# Changing a minibinder against a Mesorhizobium cupin protein

The target is a cupin domain-containing protein from an unclassified Mesorhizobium, possibly just one domain of it.

Target sequence: MLRREERPVVPVGRYGRKMLLSRRPIHQFEAYAGHFEVGGSTGDETYAHSGEHEMFMVLKGTVELTLADERHVMHEGDSVEYATSVPHRTVNVGDTPAEVLWIIAPPTAGAFELDQYRPGNRSHPGE

Starting binder, 64 residues: GIVHTRDLSKEVKAEIRAMVRANKGLPVEELLAREKAILQKHGVTDMDPREAVEFVFDVLVPPP

Computed backbone of the complex, before any changes:
């Protein structure tokens, strides 16, 4: 079990943050809760990454998801699955903070970097 | 005024990205100090501190 107050938290994009939902060791799924201030985004440009499959869901607020050249306005409760190789970008187009969920399978190469940024946590080689 | 990431030249952004990529594994505080040095070398002294941190992290840990 991973409690909310124990989650590793790192910045993402502009005025966003992601919070790891998986306790180590990460096996099959890399999962994040995301938070975006109004106008916050995953960055100025679309991006693709390692992994293979990504499930994305809006938990609160309203976001615009760009998948390749398609734009989708997503509301609370909306979900979508896409390949991580498809360039994608998310922006909070609402008037309140947005909360989202990402689930990536298999885990990305970067999943192991987050431990270096937790307060008081020191990673050892092989952890 | 405050300098934002969108105000930086392509060359400055590329130099910072190259530095971060070449030095993965250093403490984030060291990467931020090196970013500040690159910015100062190019005459940028008033970079938005939140966006400076965000730029380094986007290179270290890609968005989901």
């Amino acid at each position: 079990m991973l409690r909310r107050e124990e989650r590793p938290v790192v910045p993402v994009g502009r005025y966003g943050r992601k919070m790891l939902l998986s306790r180590r060791p990460i096996h099959q799924f890399e999962a994040y809760a995301g938070h975006f201030e109004v106008g916050g985004s995953t960055g100025d440009e679309t991006y693709a990454h390692s992994g293979e499959h990504e499930m994305f869901m809006v938990l609160k607020g309203t976001v615009e998801l760009t998948l390749a050249d398609e734009r989708h306005v997503m509301h609370e409760g909306d979900s979508v699955e896409y390949a991580t190789s498809v360039p994608h970008r998310t922006v909070n187009v609402g008037d309140t903070p947005a909360e989202v969920l990402w689930i990536i399978a298999p885990p990305t190469a970067g999943a192991f970097e987050l431990d270096q940024y937790r307060p008081g946590n020191r990673s050892h080689p092989g952890e | 005024g405050i300098v934002h990431t969108r105000d930086l030249s392509k060359e400055v952004k590329a130099e910072i990205r190259a530095m971060v990529r070449a030095n993965k594994g250093l403490p984030v505080e060291e990467l931020l100090a090196r970013e500040k040095a690159i910015l100062q070398k190019h005459g940028v002294t008033d970079m938005d501190p939140r966006e400076a941190v965000e730029f380094v992290f986007d290179v270290l840990v890609p968005p989901p």

The target site includes a strand and loop from Val10 to Tyr15, a largely aromatic patch around Lys18, Tyr32, Tyr47 and Trp102, and a helix bearing Leu114 and Tyr117. The binder meets it with its third helix and C-terminal tail. All structures and binding effects here are computed, not measured.

Each trial changes the best design so far and is compared with it.

## Trial 1: arginine 6 to tryptophan, glutamate 54 to glutamine, proline 64 to methionine

Binder Arg6 grazes target Arg14, binder Glu54 contacts target Gly13 through Tyr15, and binder Pro64 rests against target Lys18, Tyr32 and Trp102. What does replacing all three do?

Result: The variant is predicted to bind worse and is dropped. It has no reliable pose, and no single change can be blamed.

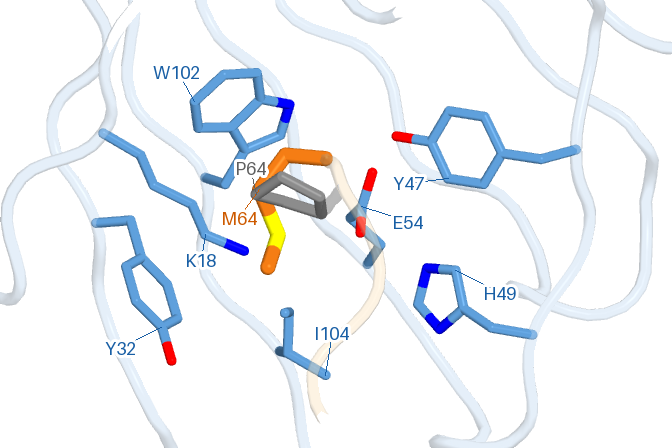
Proline 64 (gray) to methionine (orange), with target Lys18, Tyr32 and Trp102 in blue. Throughout, dashed lines are the polar contacts of just the one model drawn; the discussion ignores those that don't recur across predictions.

## Trial 2: valine 61 to histidine

Val61, in the binder's tail, lies against target Leu114 and Tyr117. How does a polar ring fare there?

Result: This design is predicted to bind far better and is carried forward. His61 keeps both contacts and hydrogen bonds to target Tyr117, while its backbone bonds to target Lys18. These bonds probably outweigh the packing lost at binder positions 28, 54 and 60.

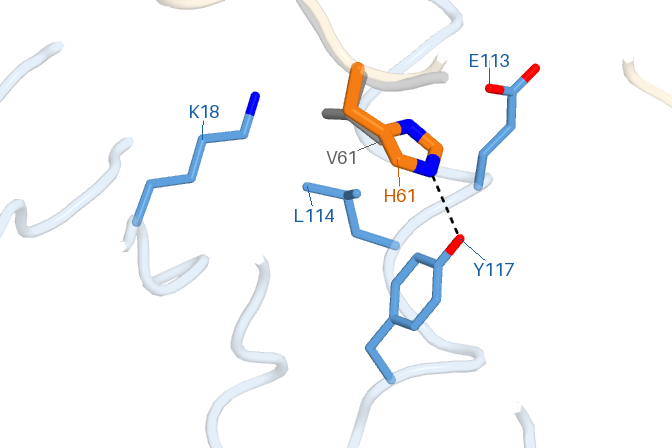
Valine 61 to histidine, with target Lys18, Leu114 and Tyr117.

## Trial 3: phenylalanine 57 to tyrosine

On the binder's third helix, Phe57 nestles against target Val10, Pro11 and Tyr117. Does adding a hydroxyl matter?

Result: Predicted binding is worse, so phenylalanine stays. Tyrosine touches the same residues, leaving the loss unexplained by contacts.

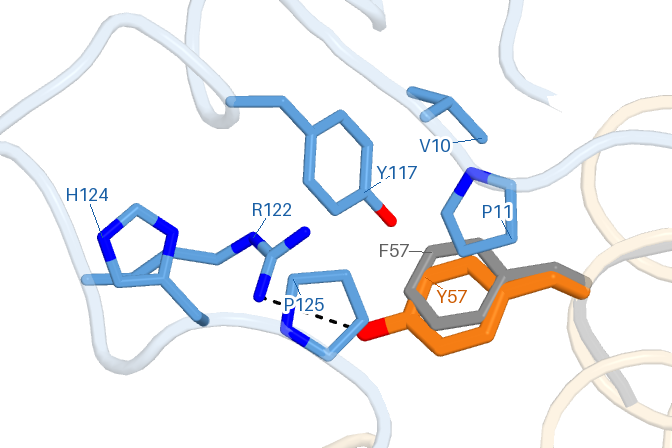
Phenylalanine 57 to tyrosine, with target Val10, Pro11 and Tyr117.

## Trial 4: aspartate 7 to glutamate

Asp7 sits in a binder loop without lasting target contact. What does a longer acid do?

Result: The variant is predicted to bind about as well and is not kept. Glu7 preserves the charge and likewise stays off the target.

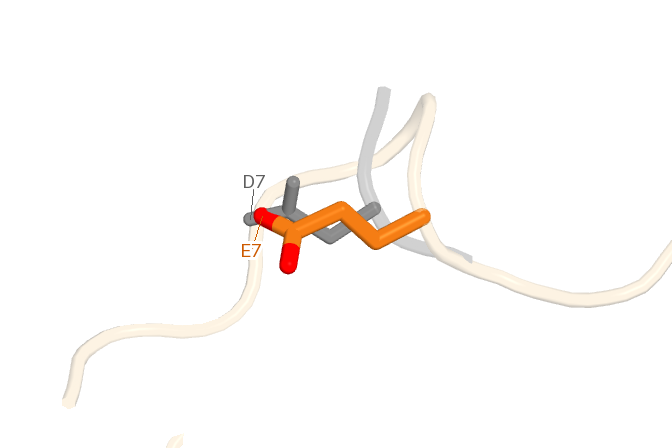
Aspartate 7 to glutamate, with no target residue near enough to draw.

## Trial 5: leucine 60 to valine

Leu60 ends the binder's third helix and only brushes target Glu113. Does shortening it matter?

Result: With valine, the design is predicted to bind far worse, so leucine stays. Val60 makes no lasting contact, and binder Glu51 loses its salt bridge to target Arg14. Valine suits helices less well and may unsettle this one.

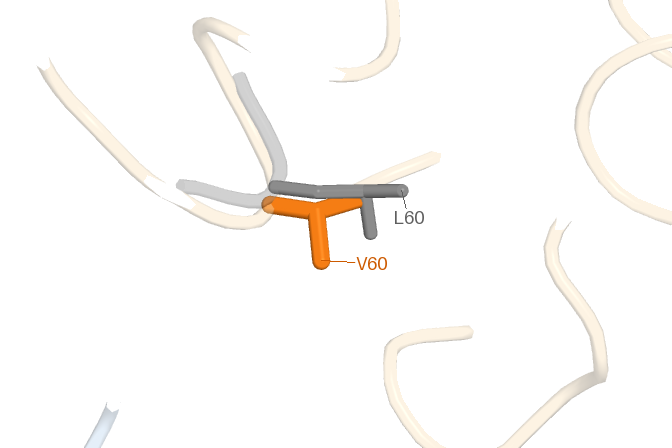
Leucine 60 to valine, with no target residue near enough to draw.

## Trial 6: valine 44 to isoleucine, glutamate 54 to alanine, phenylalanine 57 to tyrosine

The binder's loop residue Val44 lies off the interface. Its Glu54 leans on target Arg14 and hydrogen bonds to the Tyr15 backbone, and its Phe57 meets target Val10, Pro11 and Tyr117. How does the combination fare?

Result: It is predicted to bind better, and all three changes are carried forward. Ile44 stays off the target, Ala54 sits against target Gly13, and Tyr57 keeps the ring's contacts. Binder Arg6, Lys13 and Asp48 gain contacts with target Asp44, Glu45 and Tyr15 respectively, while binder Pro62 leaves target Tyr47. Since Tyr57 alone is unfavorable, the benefit probably involves the other changes, perhaps a closer approach allowed by alanine, but neither is isolated.

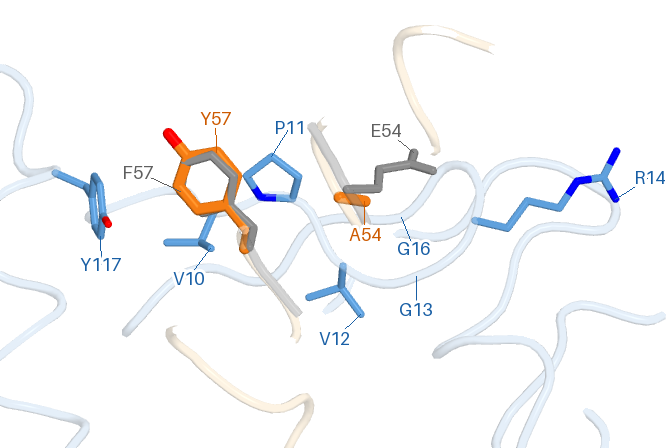
Phenylalanine 57 to tyrosine and glutamate 54 to alanine, with target Val10, Pro11, Gly13 and Tyr117.

## Trial 7: alanine 54 to histidine, tyrosine 57 to isoleucine, aspartate 58 to tyrosine

Binder Ala54 touches target Gly13, whose backbone hydrogen bonds to binder Asp58. Binder Tyr57 spans target Val10, Pro11 and Tyr117. What does reshaping this helix face do?

Result: The design is predicted to bind far worse and is discarded. No dependable pose emerges. Crowding near target Gly13 and loss of the ring at 57 are both plausible causes.

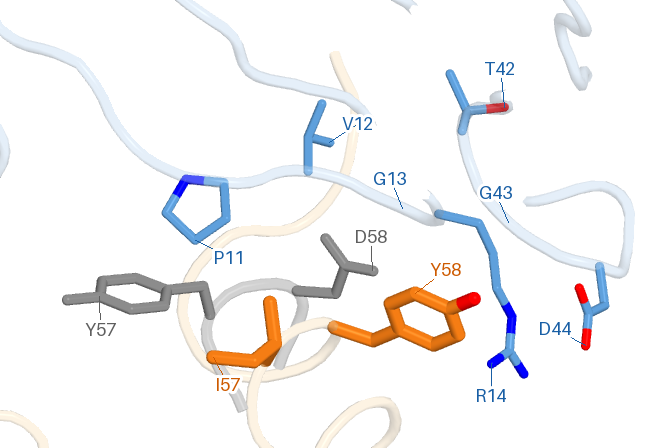
Tyrosine 57 to isoleucine and aspartate 58 to tyrosine, with target Pro11, Val12 and Gly13.

## Trial 8: proline 63 to aspartate

Pro63, in the binder's tail, fits against target Val12, Thr42 and Tyr47. How does an acid fare here?

Result: Predicted binding is far worse, with no trustworthy pose, and proline stays. Aspartate probably sacrifices both nonpolar packing and the ring's restraint on the backbone.

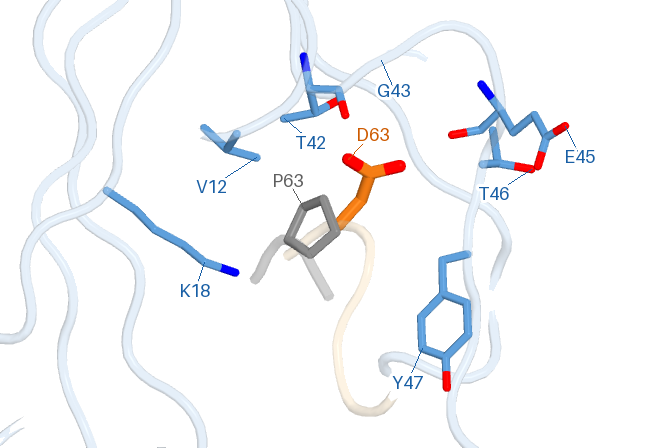
Proline 63 to aspartate, with target Val12, Thr42 and Tyr47.

## Trial 9: arginine 50 to methionine

Arg50, on the binder's third helix, lies along target Tyr15 and forms a salt bridge with target Glu37. What does a neutral chain do?

Result: The variant is predicted to bind far worse and is dropped. Met50 holds no lasting contact, and binder Asp48 and Ala54 lose packing too. The charge pair likely anchors this end of the helix.

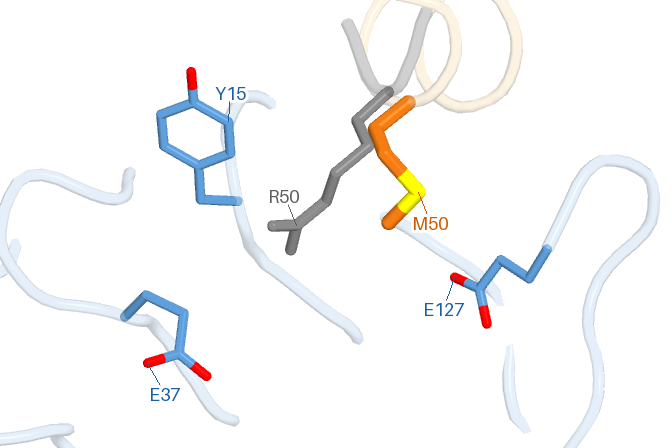
Arginine 50 to methionine, with target Tyr15 and Glu37.

## Trial 10: arginine 50 to leucine, alanine 54 to histidine, proline 64 to glutamate

Binder Arg50 engages target Tyr15 and Glu37, binder Ala54 meets target Gly13, and binder Pro64 touches target Lys18, Tyr32 and Trp102. What happens when all three change?

Result: This combination is predicted to bind far worse and is set aside. Its placement is uncertain. Leucine cannot form the salt bridge, but any of the changes could contribute.

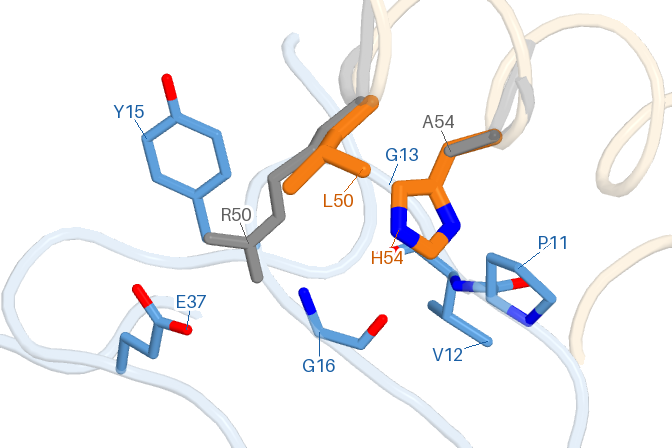
Alanine 54 to histidine and arginine 50 to leucine, laid onto the earlier pose, with target Gly13, Tyr15 and Glu37.

## Trial 11: aspartate 58 to histidine, histidine 61 to glutamine, proline 63 to valine

Binder Asp58 hydrogen bonds to target Gly13, and binder His61 to target Lys18 and Tyr117. Binder Pro63 rests on target Val12, Thr42 and Tyr47. How does the interface respond?

Result: Binding is predicted to be far worse, and nothing is kept. The pose shifts: His58 meets target Tyr47, Gln61 lacks the contacts with target Tyr117, and Val63 moves to target Tyr32, His49 and Ile104. Binder Arg50 loses its salt bridge, suggesting that the disturbance travels along the helix.

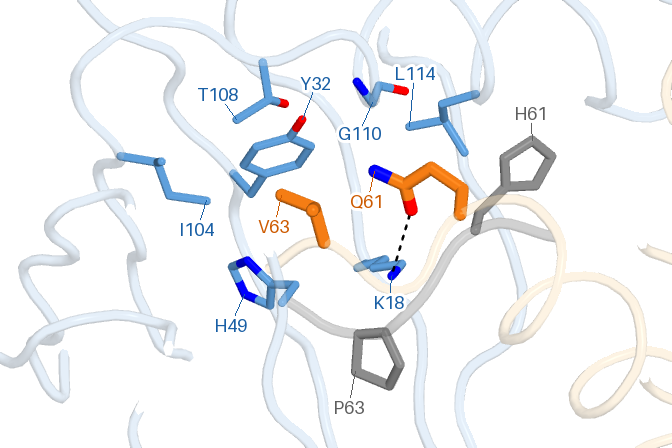
Histidine 61 to glutamine and proline 63 to valine, with target Lys18, Tyr32, Ile104 and Leu114.

## Trial 12: arginine 6 to glutamate, valine 53 to phenylalanine, leucine 60 to phenylalanine

Binder Arg6 contacts target Asp44, close to the like charge of target Arg14. Binder Val53 grazes target Pro11, and binder Leu60 grazes target Glu113 and Tyr117. What do a charge reversal and two rings bring?

Result: The design is predicted to bind far worse and is dropped. Glu6 pairs with target Arg14 and Phe53 meets target Pro11 and His124, while Phe60 finds no steady partner. Binder Asp48 and Arg50 lose contact with target Tyr15, which may outweigh the gains.

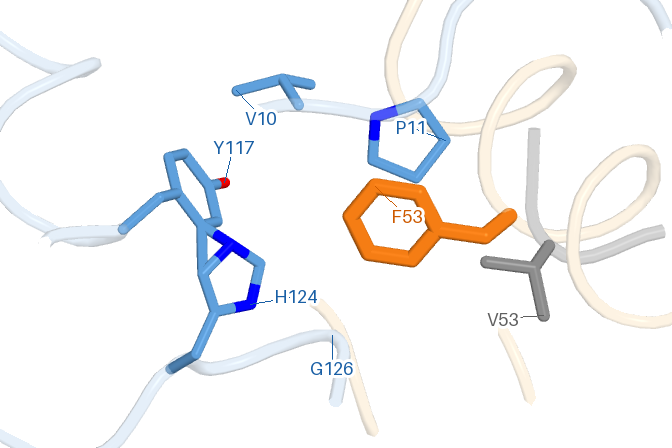
Valine 53 to phenylalanine, with target Pro11 and His124.

## Trial 13: threonine 5 to phenylalanine

Thr5, in a binder loop, just reaches target Asp44. What does an aromatic ring do here?

Result: Predicted binding is far worse, so threonine stays. Phe5 still only skims that aspartate, yet binder Lys13 loses its salt bridge and binder Asp48 and Ala54 lose packing. The local contacts do not explain this.

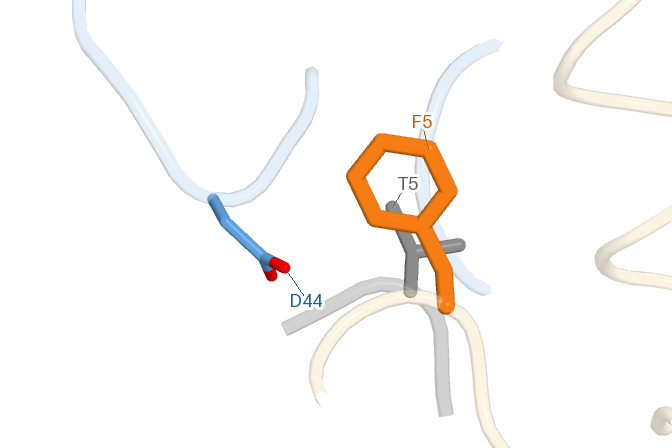
Threonine 5 to phenylalanine, with target Asp44.

## Trial 14: proline 63 to tryptophan

Binder Pro63 presents a small ring to target Val12, Thr42 and Tyr47. How does a much larger one compare?

Result: The variant is predicted to bind far worse and is discarded. It cannot be placed reliably, perhaps because of excess bulk or a looser tail.

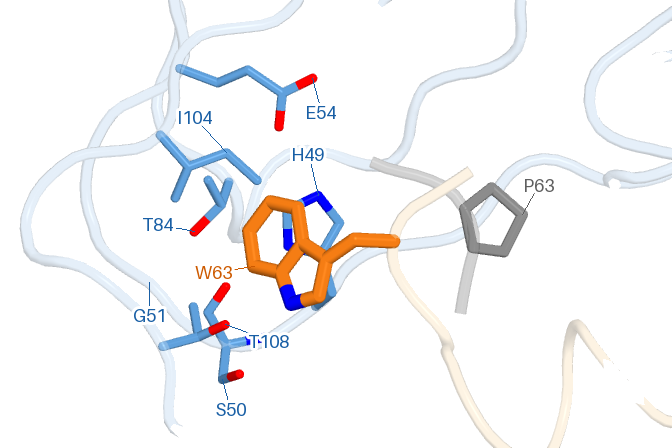
Proline 63 to tryptophan, laid onto the earlier pose, with target His49, Ile104 and Thr108.

## Trial 15: proline 63 to leucine

What if an aliphatic chain replaces binder Pro63 against target Val12, Thr42 and Tyr47?

Result: This design is also predicted to bind far worse, with no settled pose, and proline remains. Acidic, aromatic and aliphatic replacements all lose, suggesting that proline's shape and rigidity matter beyond hydrophobicity.

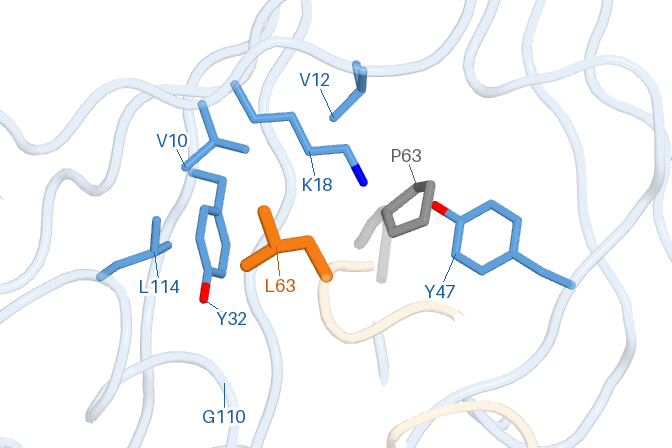
Proline 63 to leucine, with target Val12, Lys18 and Tyr47.

## Trial 16: tyrosine 57 to tryptophan

Binder Tyr57 lies among target Val10, Pro11 and Tyr117. What does enlarging it do?

Result: The variant is predicted to bind worse, so tyrosine stays. Trp57 keeps those partners, but binder His61 loses its hydrogen bond to target Tyr117, and binder Lys13 and Glu51 lose salt bridges. The larger ring may nudge the binder out of alignment.

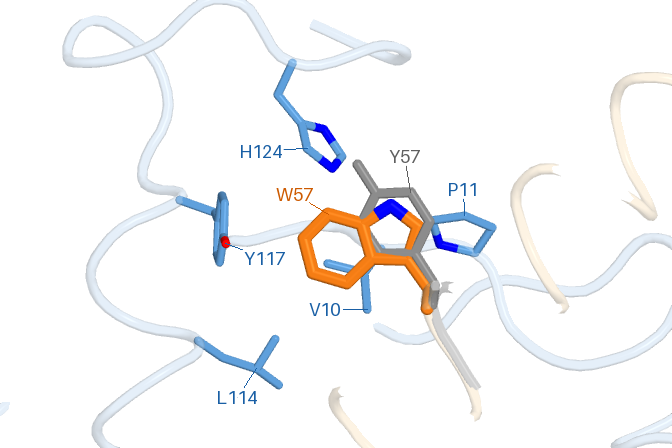
Tyrosine 57 to tryptophan, with target Val10, Pro11 and Tyr117.

## Trial 17: aspartate 58 to asparagine

Binder Asp58 hydrogen bonds to the backbone of target Gly13. How does a similarly sized amide compare?

Result: Binding is predicted to be far worse, and aspartate stays. Asn58 keeps the bond, though binder Asp48 loses its packing against target Tyr15. A charged acceptor may hold the backbone more firmly, but the contacts hardly explain so large a loss.

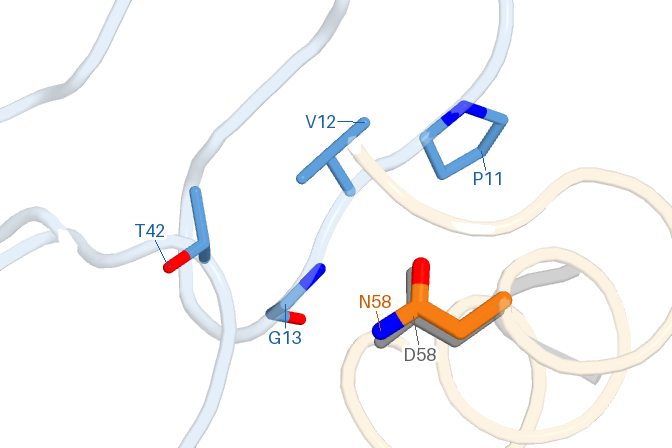
Aspartate 58 to asparagine, with target Val12, Gly13 and Thr42.

## What this target wants

The best design overall comes from trial 6 and is predicted to bind far better than the start. It carries Ile44, Ala54, Tyr57 and His61.

Final sequence: GIVHTRDLSKEVKAEIRAMVRANKGLPVEELLAREKAILQKHGITDMDPREAVAFVYDVLHPPP

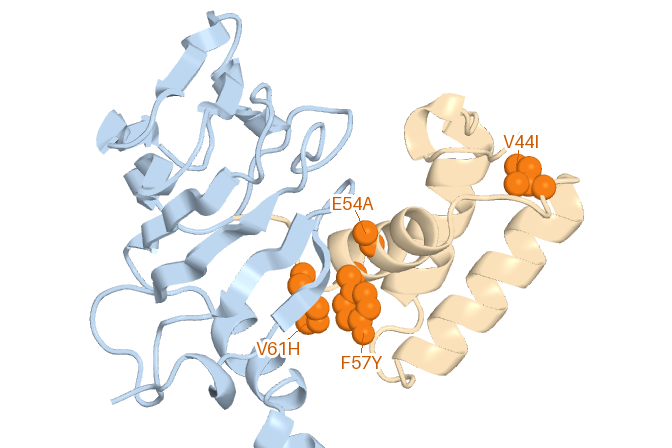
The final complex, with the target pale blue, the binder pale orange and changed side chains as orange spheres.

In the binder's tail, the predictions favor histidine at 61, which both packs and hydrogen bonds at target Tyr117, and proline at 63. Binder Pro64 occupies the aromatic patch, though it is never changed alone.

On the third helix, they favor arginine at 50 for target Tyr15 and Glu37, aspartate at 58 for the target Gly13 backbone, and leucine at 60. Position 57 appears to suit a single aromatic ring, while a small residue at 54 has support only in combination.

The predictions argue against neutralizing binder positions 50 or 58, replacing Pro63, or putting tryptophan at 57. Even lightly touching positions such as 5 and 60 can be costly to change.